The target is a RimJ/RimL family protein N-acetyltransferase from Niveibacterium.

Target sequence: MLTAPPPKLQLEPLAAHHAAPFWPHAQDAALYAYVPIEQPESEVAVAAWFARLAAGAPAALQEEWLNWAVVLPTEDAVAGIVQATVVPDGEAELAYLIAPAFWQRGIGYHAVRMMIDWLWRERAVTTLRAVADTRNLRSQQLLERLGFVLAGEVPSSIRGEPSIDRVYAGHVRGVQRVA

Starting nanobody (VHH), numbered sequentially along the chain: QVQLQESGGGLVQPGSSLRLSCAASGFAIDGFSMHWVRQAPGKGPEWVSIISAAKGSTNYATSVKGRFSISRDNPSKTLYLQMNSLRPEDSAVYYCARIGSWILTTEYGWADFPYRGQGTQVTVSS

A model of the two together, with the target as the first chain:
């Protein structure tokens, strides 16, 4: 059905310098509607945010925090971030944030696919979890296209307001690449 | 609707044992990594222990390793924390919890455990 080549994008380990090419797109409030992230007030705030994410998990937590910028080199832009929390026994919780300017271009799908493949190769991750707010249909559809299966709903909150998360389960399908 | 409910806390003397329970409803407890997190008065949350989803591997904060044991009973959807050799510094409200999928901008805190119960108080005093 889809015959266009995949979008040309790179995942770079997240760093403060990704703030500048992301900032023009980070200002769209729709980006934050269904995620627990506060909208940054400035490019400097984005850079500080990215630096904090890049610092990784506190050692006491027994988990690894991984963050990447979704870089579009031909557009001199950062479309968003993708994240994974790696926990014991090859499990990861995933999250992603793609600016509205880059929606419906396959960028979110391809970026998350690339992260999943990296997690399998570099961290032996096989079991995946992600959540999407029940109102966030675009995120739910992306997870379903990636092969995630709805596993339940849980009460949650976004910036102090009640919400409901749909919990999705996935498997990296370690053999989906030719052996 | 998914709910977590902790129980089993109490007032005990140092050196005592307690077993905390966490009843889960609305999901299979072995489908998610489960955590115990505690909060002493005037302090932020402190992660205590994890049991991984299907494989059931466990890990512990350094402050409780060797004294506390996390376990679960999948048919009854119940998570447990066996606490032995209790010390006054173990006094806290204990929560069972699941992590969220988001890595937020702060150190590990309550925003990392959006799915938790009301907690159960443990007080260790002479």
């Amino acid at each position: 059905m889809l015959t266009a080549p995949p979008p040309k994008l790179q995942l770079e380990p997240l760093a403060a310098h990704h703030a500048a090419p992301f900032w023009p797109h980070a200002q769209d409030a729709a980006l934050y509607a269904y995620v627990p992230i506060e909208q940054p007030e400035s490019e400097v705030a984005v850079a500080a945010w990215f630096a904090r994410l890049a610092a990784g998990a506190p050692a006491a937590l027994q988990e690894e925090w991984l963050n990447w910028a979704v870089v579009l080199p031909t557009e001199d832009a950062v479309a968003g971030i993708v994240q994974a929390t790696v926990v014991p026994d090859g499990e990861a919780e995933l999250a992603y944030l793609i600016a509205p300017a880059f929606w419906q271009r396959g960028i979110g799908y391809h970026a998350v696919r690339m992260m999943i493949d990296w997690l399998w190769r570099e961290r032996a991750v096989t079991t995946l979890r992600a959540v999407a707010d029940t109102r966030n249909l675009r995120s739910q559809q992306l997870l379903e296209r990636l092969g995630f299966v709805l596993a339940g709903e849980v009460p949650s909150s976004i910036r102090g307001e009640p919400s409901i998360d749909r919990v999705y389960a996935g498997h990296v399908r370690g053999v989906q690449r030719v052996a | 609707q998914v709910q977590l409910q902790e129980s089993g806390g109490g007032l005990v003397q140092p050196g005592s044992s307690l077993r905390l329970s966490c009843a889960a409803s609305g999901f299979a407890i072995d489908g998610f990594s489960m955590h115990w997190v505690r909060q002493a008065p005037g302090k932020g949350p402190e992660w205590v222990s994890i049991i991984s989803a299907a494989k059931g591997s466990t890990n512990y904060a350094t402050s409780v390793k060797g004294r506390f044991s996390i376990s679960r009973d999948n048919p009854s959807k119940t998570l447990y924390l066996q606490m032995n050799s209790l010390r006054p510094e173990d006094s806290a409200v204990y929560y069972c919890a699941r992590i969220g999928s988001w890595i937020l901008t702060t150190e590990y805190g309550w925003a990392d455990f959006p799915y938790r119960g009301q907690g159960t108080q443990v007080t260790v005093s002479s």

All structures and binding effects here are model predictions, and experiments might show something different.

## S52D in CDR2

What happens when S52D puts a negative charge in the binder's CDR2? The variant underperforms in silico, so the starting design remains the parent, the best design so far and the base for the next edit. Neither is placed reliably on the target, so contacts cannot explain the difference.

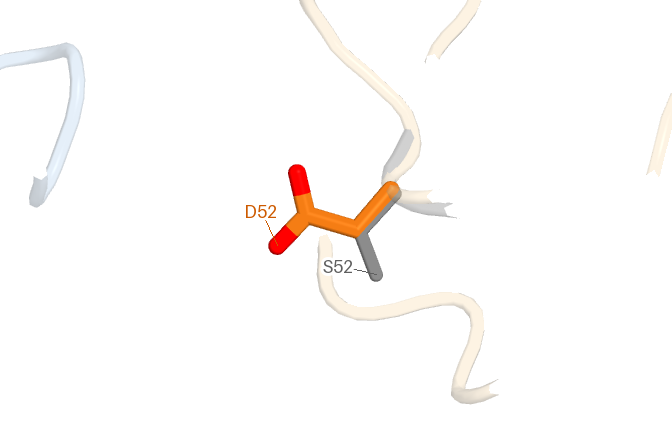
S52D, with the old binder laid onto the new pose, the old side chain gray and the new one orange; target residues, blue in close-ups, are too distant to appear here. Here and below, any dashes link polar atoms that lie close in one sampled model; only those that persist from model to model count as bonds in the text.

## L104T in CDR3

Does L104T, which trades leucine for a smaller, polar threonine, make a difference? It is expected to hurt, and Leu104 stays. The binding pose is again uncertain, leaving the cause open.

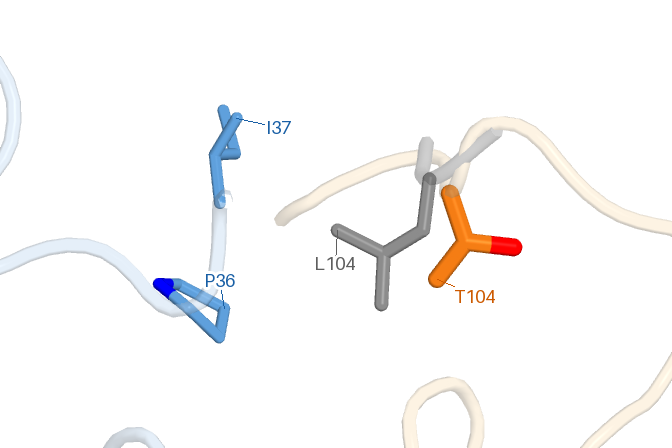
L104T beside the target's Pro36 and Ile37.

## I99R in CDR3

How does the long, positive side chain of I99R fare? The modelled interaction gets much stronger, and this variant becomes the parent.

The binder now takes a well-defined position. Its Arg99 forms a salt bridge with the target's Glu63, rests against Trp65 and hydrogen-bonds to Thr85. An isoleucine side chain can make neither polar contact, so arginine's charge and reach probably help anchor the loop.

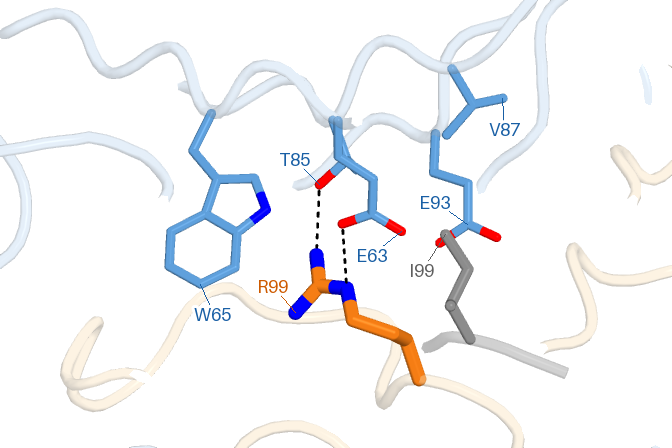
I99R among target residues including Glu63, Trp65 and Thr85.

## A54Y+I103Y in CDR2 and CDR3

What do the two tyrosines of A54Y+I103Y bring? Together they underperform by a wide margin in silico, and both are dropped.

Ala54 made a backbone hydrogen bond to the target's Glu91, which Tyr54 only grazes. Tyr103 stays against the target's Trp65 and Gln83 and adds a hydrogen bond to Thr85, but gives up isoleucine's contact with Leu53 and its backbone bond to Gln83. The binder's Trp102 also leaves target Val35. The rings may be too bulky, though neither edit can be blamed alone.

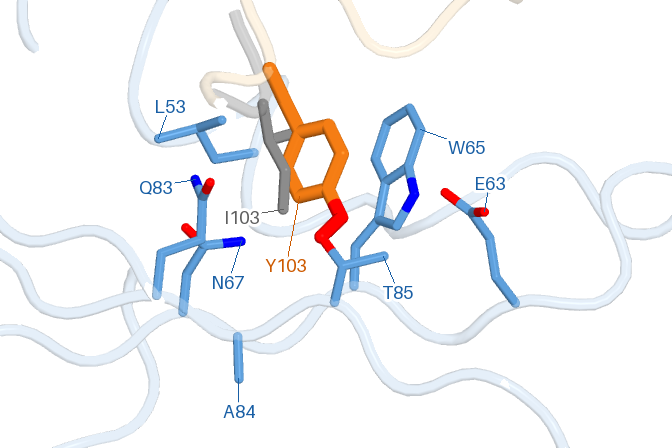
I103Y with target residues including Leu53, Trp65, Gln83 and Thr85.

## L104P in CDR3

How does the loop respond to the proline of L104P? The variant outperforms the parent in silico and replaces it.

Leu104 lay against the target's Pro36, whereas Pro104 merely brushes Arg52. Elsewhere, the binder's Tyr60 and Arg98 gain hydrogen bonds to target Gln62 and Pro155, and its Trp102 reaches Ile81, although Arg99 lets go of target Trp65 and Thr85. Proline restricts the backbone, so the benefit may come from loop shape.

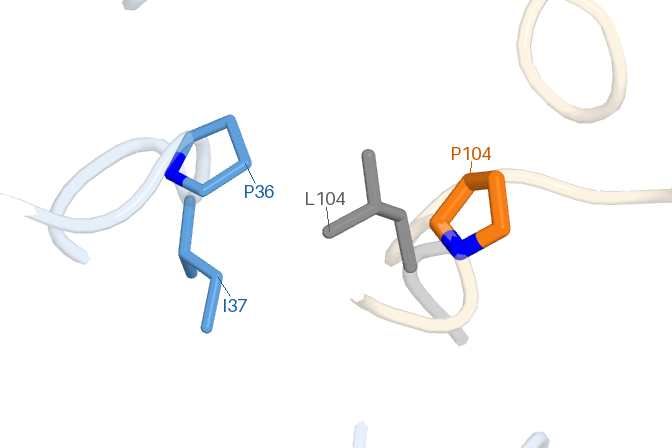
L104P shown with the target's Pro36 and Ile37.

## Y108L in CDR3

Can leucine stand in for an aromatic ring in Y108L? The edit is expected to hurt badly and is set aside. Tyr108 sits against the target's Pro58 and Leu61, while Leu108 finds no lasting partner. The binder shifts, separating its Phe27 and Phe32 from target Val154 and its Trp47 from Gln62. A broad ring on this nonpolar patch seems to steady the whole pose.

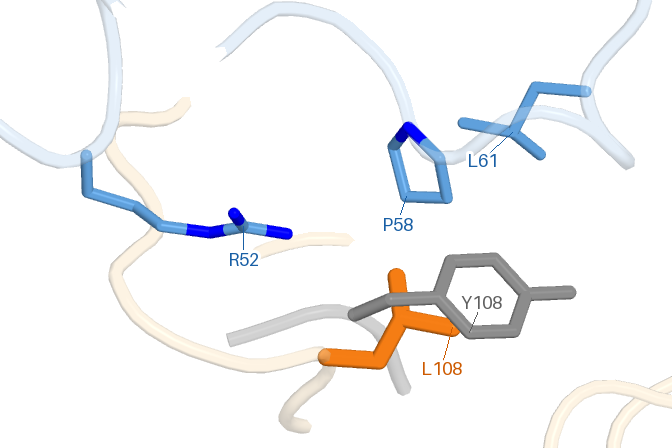
Y108L with the target's Arg52, Pro58 and Leu61.

## Y108F in CDR3

What if only the hydroxyl goes, as in Y108F? The modelled interaction gets weaker, though less than with leucine, and Tyr108 remains. Phe108 still covers the target's Pro58 and Leu61, but the binder's Tyr115 loses its hydrogen bond to the backbone of target Ser157. The local contacts do not reveal why the hydroxyl matters.

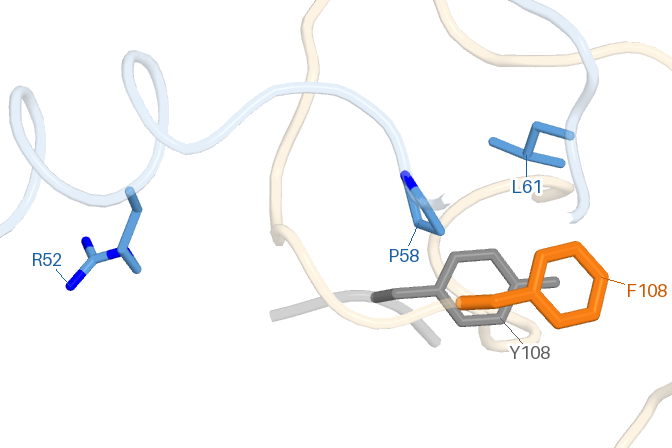
Y108F near the target's Arg52, Pro58 and Leu61.

## S57T in CDR2

Does the extra methyl group of S57T matter? The variant underperforms in silico, so the parent keeps serine. Both residues touch the target's Pro88 and Asp89, but only Ser57 hydrogen-bonds to Asp89. The binder's Tyr60 also loses its backbone bond to target Gln62. Threonine's branch may turn the hydroxyl away from its partner.

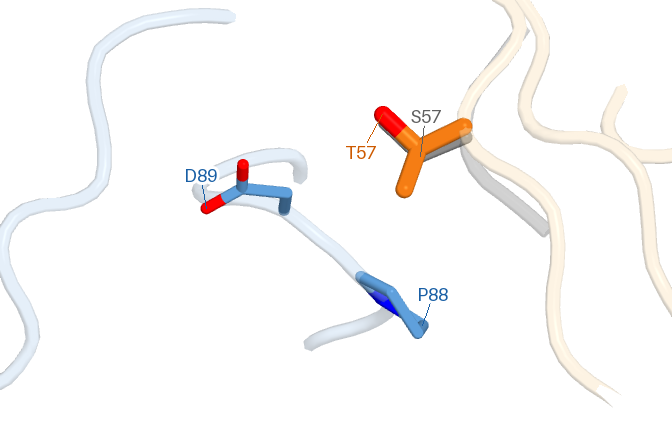
S57T beside the target's Pro88 and Asp89.

## F27W in CDR1

What comes of enlarging a ring with F27W? The modelled interaction becomes far weaker, and Phe27 stays. Either ring meets the target's Val154, so the extra bulk finds no new partner. Elsewhere, binder Ala54 replaces Lys55 against target Glu91, and binder Tyr115 loses its bond to Ser157. These modest changes do not fully explain so large a drop.

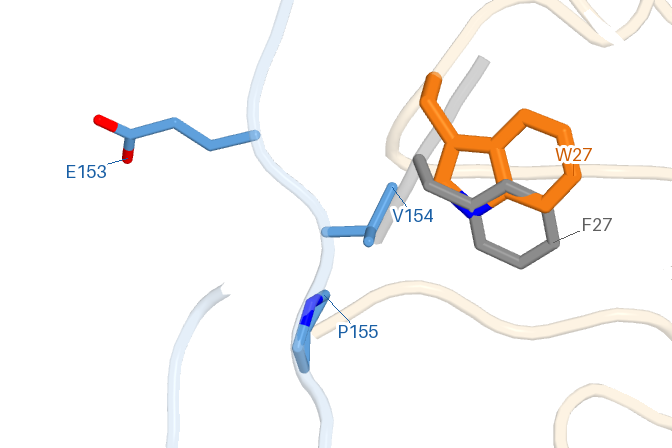
F27W with the target's Glu153, Val154 and Pro155.

## R98E+Y115L in CDR3

What does R98E+Y115L do by reversing a charge and removing a ring? The pair is expected to hurt severely and is not kept.

In the parent, Arg98 lies against the target's Val154 and hydrogen-bonds to the backbone of Pro155, while binder Tyr115 bonds to target Ser156 and the backbone of Ser157. The variant has no reliable pose. Losing two hydrogen-bond donors along this strand is a plausible cause, but their shares cannot be separated.

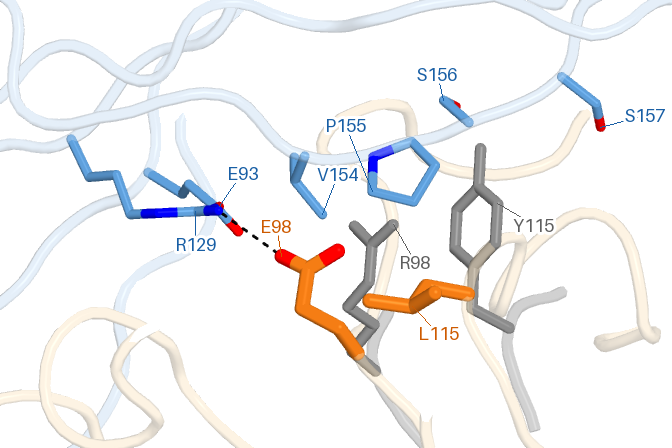
R98E+Y115L with target residues including Val154, Pro155, Ser156 and Ser157.

## S52L in CDR2

Does the larger, nonpolar side chain of S52L suit this position? It underperforms heavily in silico, leaving the parent unchanged. Ser52 hydrogen-bonds to the target's Glu91. Leucine has no hydroxyl to offer and ends up against target Gln62 in a shifted pose, with the binder's Phe32, Trp47 and Ile50 each losing a contact. Both the bulk and the missing bond may contribute.

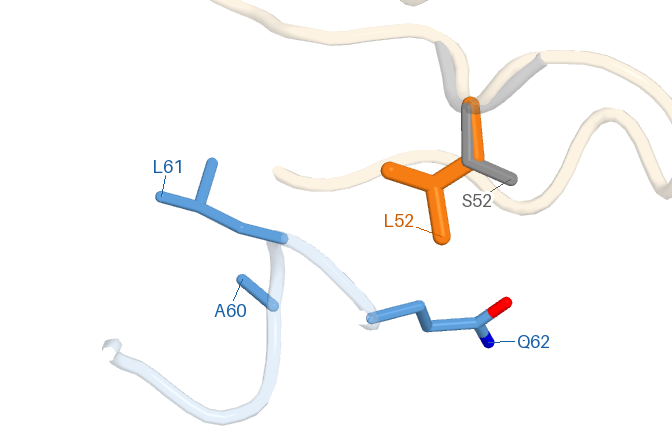
S52L, with the old binder laid onto the new pose, near the target's Ala60, Leu61 and Gln62.

## Y115W in CDR3

Is one aromatic residue as good as another in Y115W? The modelled interaction weakens, so Tyr115 is retained. Trp115 lies against the target's Ser156 and Ser157 but makes neither of tyrosine's hydrogen bonds to them. New contacts elsewhere, such as a backbone bond from binder Pro104 to target Arg52, apparently fail to compensate.

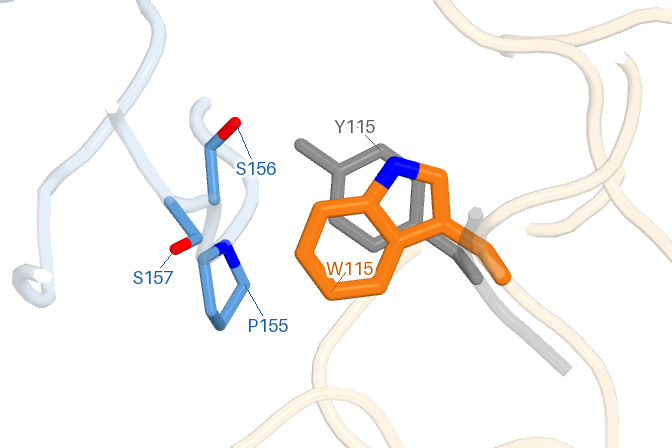
Y115W beside the target's Pro155, Ser156 and Ser157.

## G31L+S52T in CDR1 and CDR2

What happens when G31L+S52T enlarges two small residues? The combination is expected to help and becomes the parent.

Leu31 keeps glycine's backbone hydrogen bond to the target's Arg129 and adds contacts with Ala151, Gly152 and Val167. Thr52 preserves the bond to target Glu91 that leucine lost, while settling against Val87 and Pro88. Some contacts go, including binder Arg98's bond to target Pro155. Both edits add packing around an existing hydrogen bond, and either or both could account for the gain.

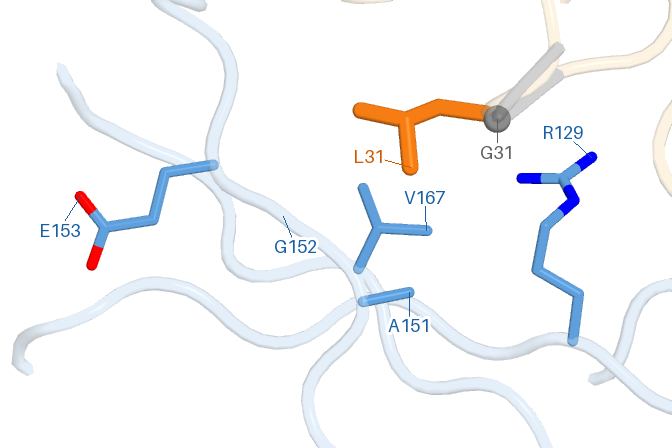
G31L among target residues including Arg129, Ala151, Gly152 and Val167.

## F32V in CDR1

What about shrinking the neighbouring residue with F32V? This variant outperforms the parent in silico and is carried forward.

Phe32 pressed against the target's Val154 and Val167, which Val32 hardly reaches. However, binder Leu31 moves from Val167 to Val154, Phe27 gains target Pro155, and Ala53 makes a backbone hydrogen bond to target Glu91. Removing the ring may give nearby residues room to fit better.

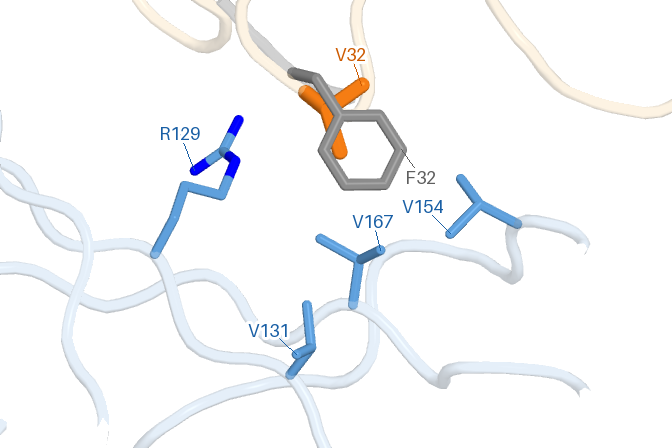
F32V with the target's Arg129, Val131, Val154 and Val167.

## S33F in CDR1

How does S33F, which swaps a hydroxyl for a ring, compare? The modelled interaction is essentially unchanged, and the parent stays. Ser33 hydrogen-bonds to the target's Glu93, whereas Phe33 leans on Val87 and Glu91. The binder's Ile50 and Thr52 lose touch with target Pro88, so gains and losses appear to cancel.

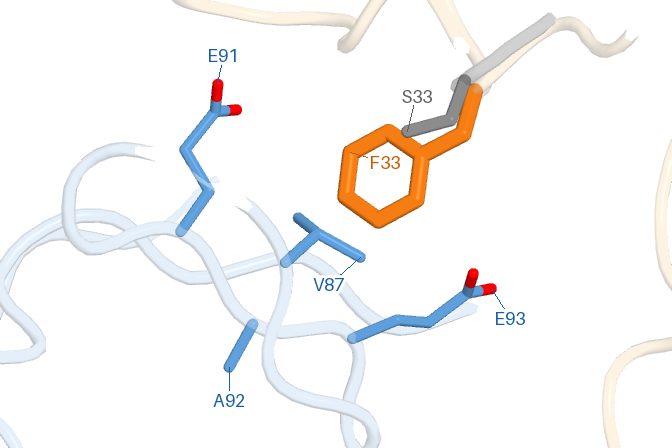
S33F near the target's Val87, Glu91, Ala92 and Glu93.

## R99E in CDR3

What follows from flipping a charge with R99E? The edit is expected to hurt, and Arg99 stays. Its salt bridge with the target's Glu63 gives way to two negative charges close together, which probably repel. The binder's Leu31 and Ser33 also lose their hydrogen bonds to target Arg129 and Glu93.

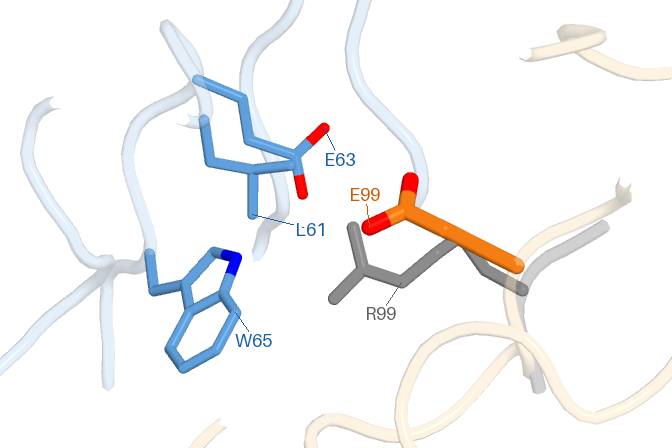
R99E beside the target's Leu61, Glu63 and Trp65.

## What the predictions favor

The best design overall carries G31L+F32V+S52T+I99R+L104P and far outperforms the start in silico.

Final sequence: QVQLQESGGGLVQPGSSLRLSCAASGFAIDLVSMHWVRQAPGKGPEWVSIITAAKGSTNYATSVKGRFSISRDNPSKTLYLQMNSLRPEDSAVYYCARRGSWIPTTEYGWADFPYRGQGTQVTVSS

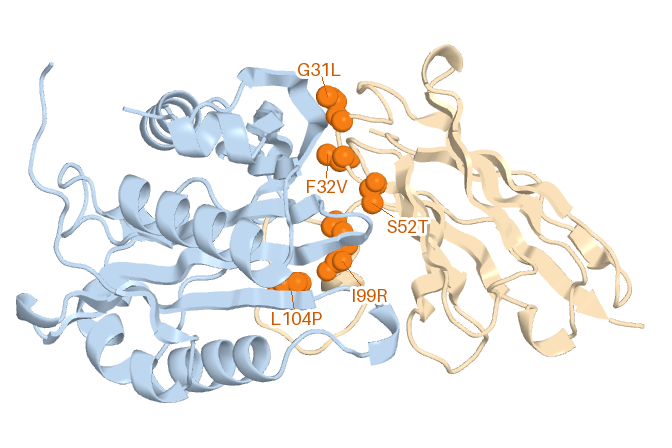
The final complex, with the target pale blue, the binder pale orange and the side chains that differ from the start as orange spheres.

In CDR3, the predictions favor a positive Arg99 facing the target's Glu63, and proline at 104, perhaps for loop shape. They prefer tyrosine at 108, over target Pro58 and Leu61, and at 115, where it joins Arg98 in bonding to the backbone of a target strand. The binder's Trp102 and Ile103 supply broad nonpolar contact, and its Asp112 pairs with target Arg52.

In CDR2, small hydroxyl-bearing residues suit the target's acidic Glu91 and Asp89: threonine or serine at 52, and serine at 57. In CDR1, the favored arrangement puts Phe27 and Leu31 against target Val154, with a compact valine at 32, although Leu31 is only tested together with Thr52.

The predictions argue against a negative charge at binder positions 52 or 99, leucine at 52 or 108, tryptophan at 27 or 115, and paired tyrosines at 54 and 103. Added bulk tends to fare best where existing hydrogen bonds at the edited positions survive.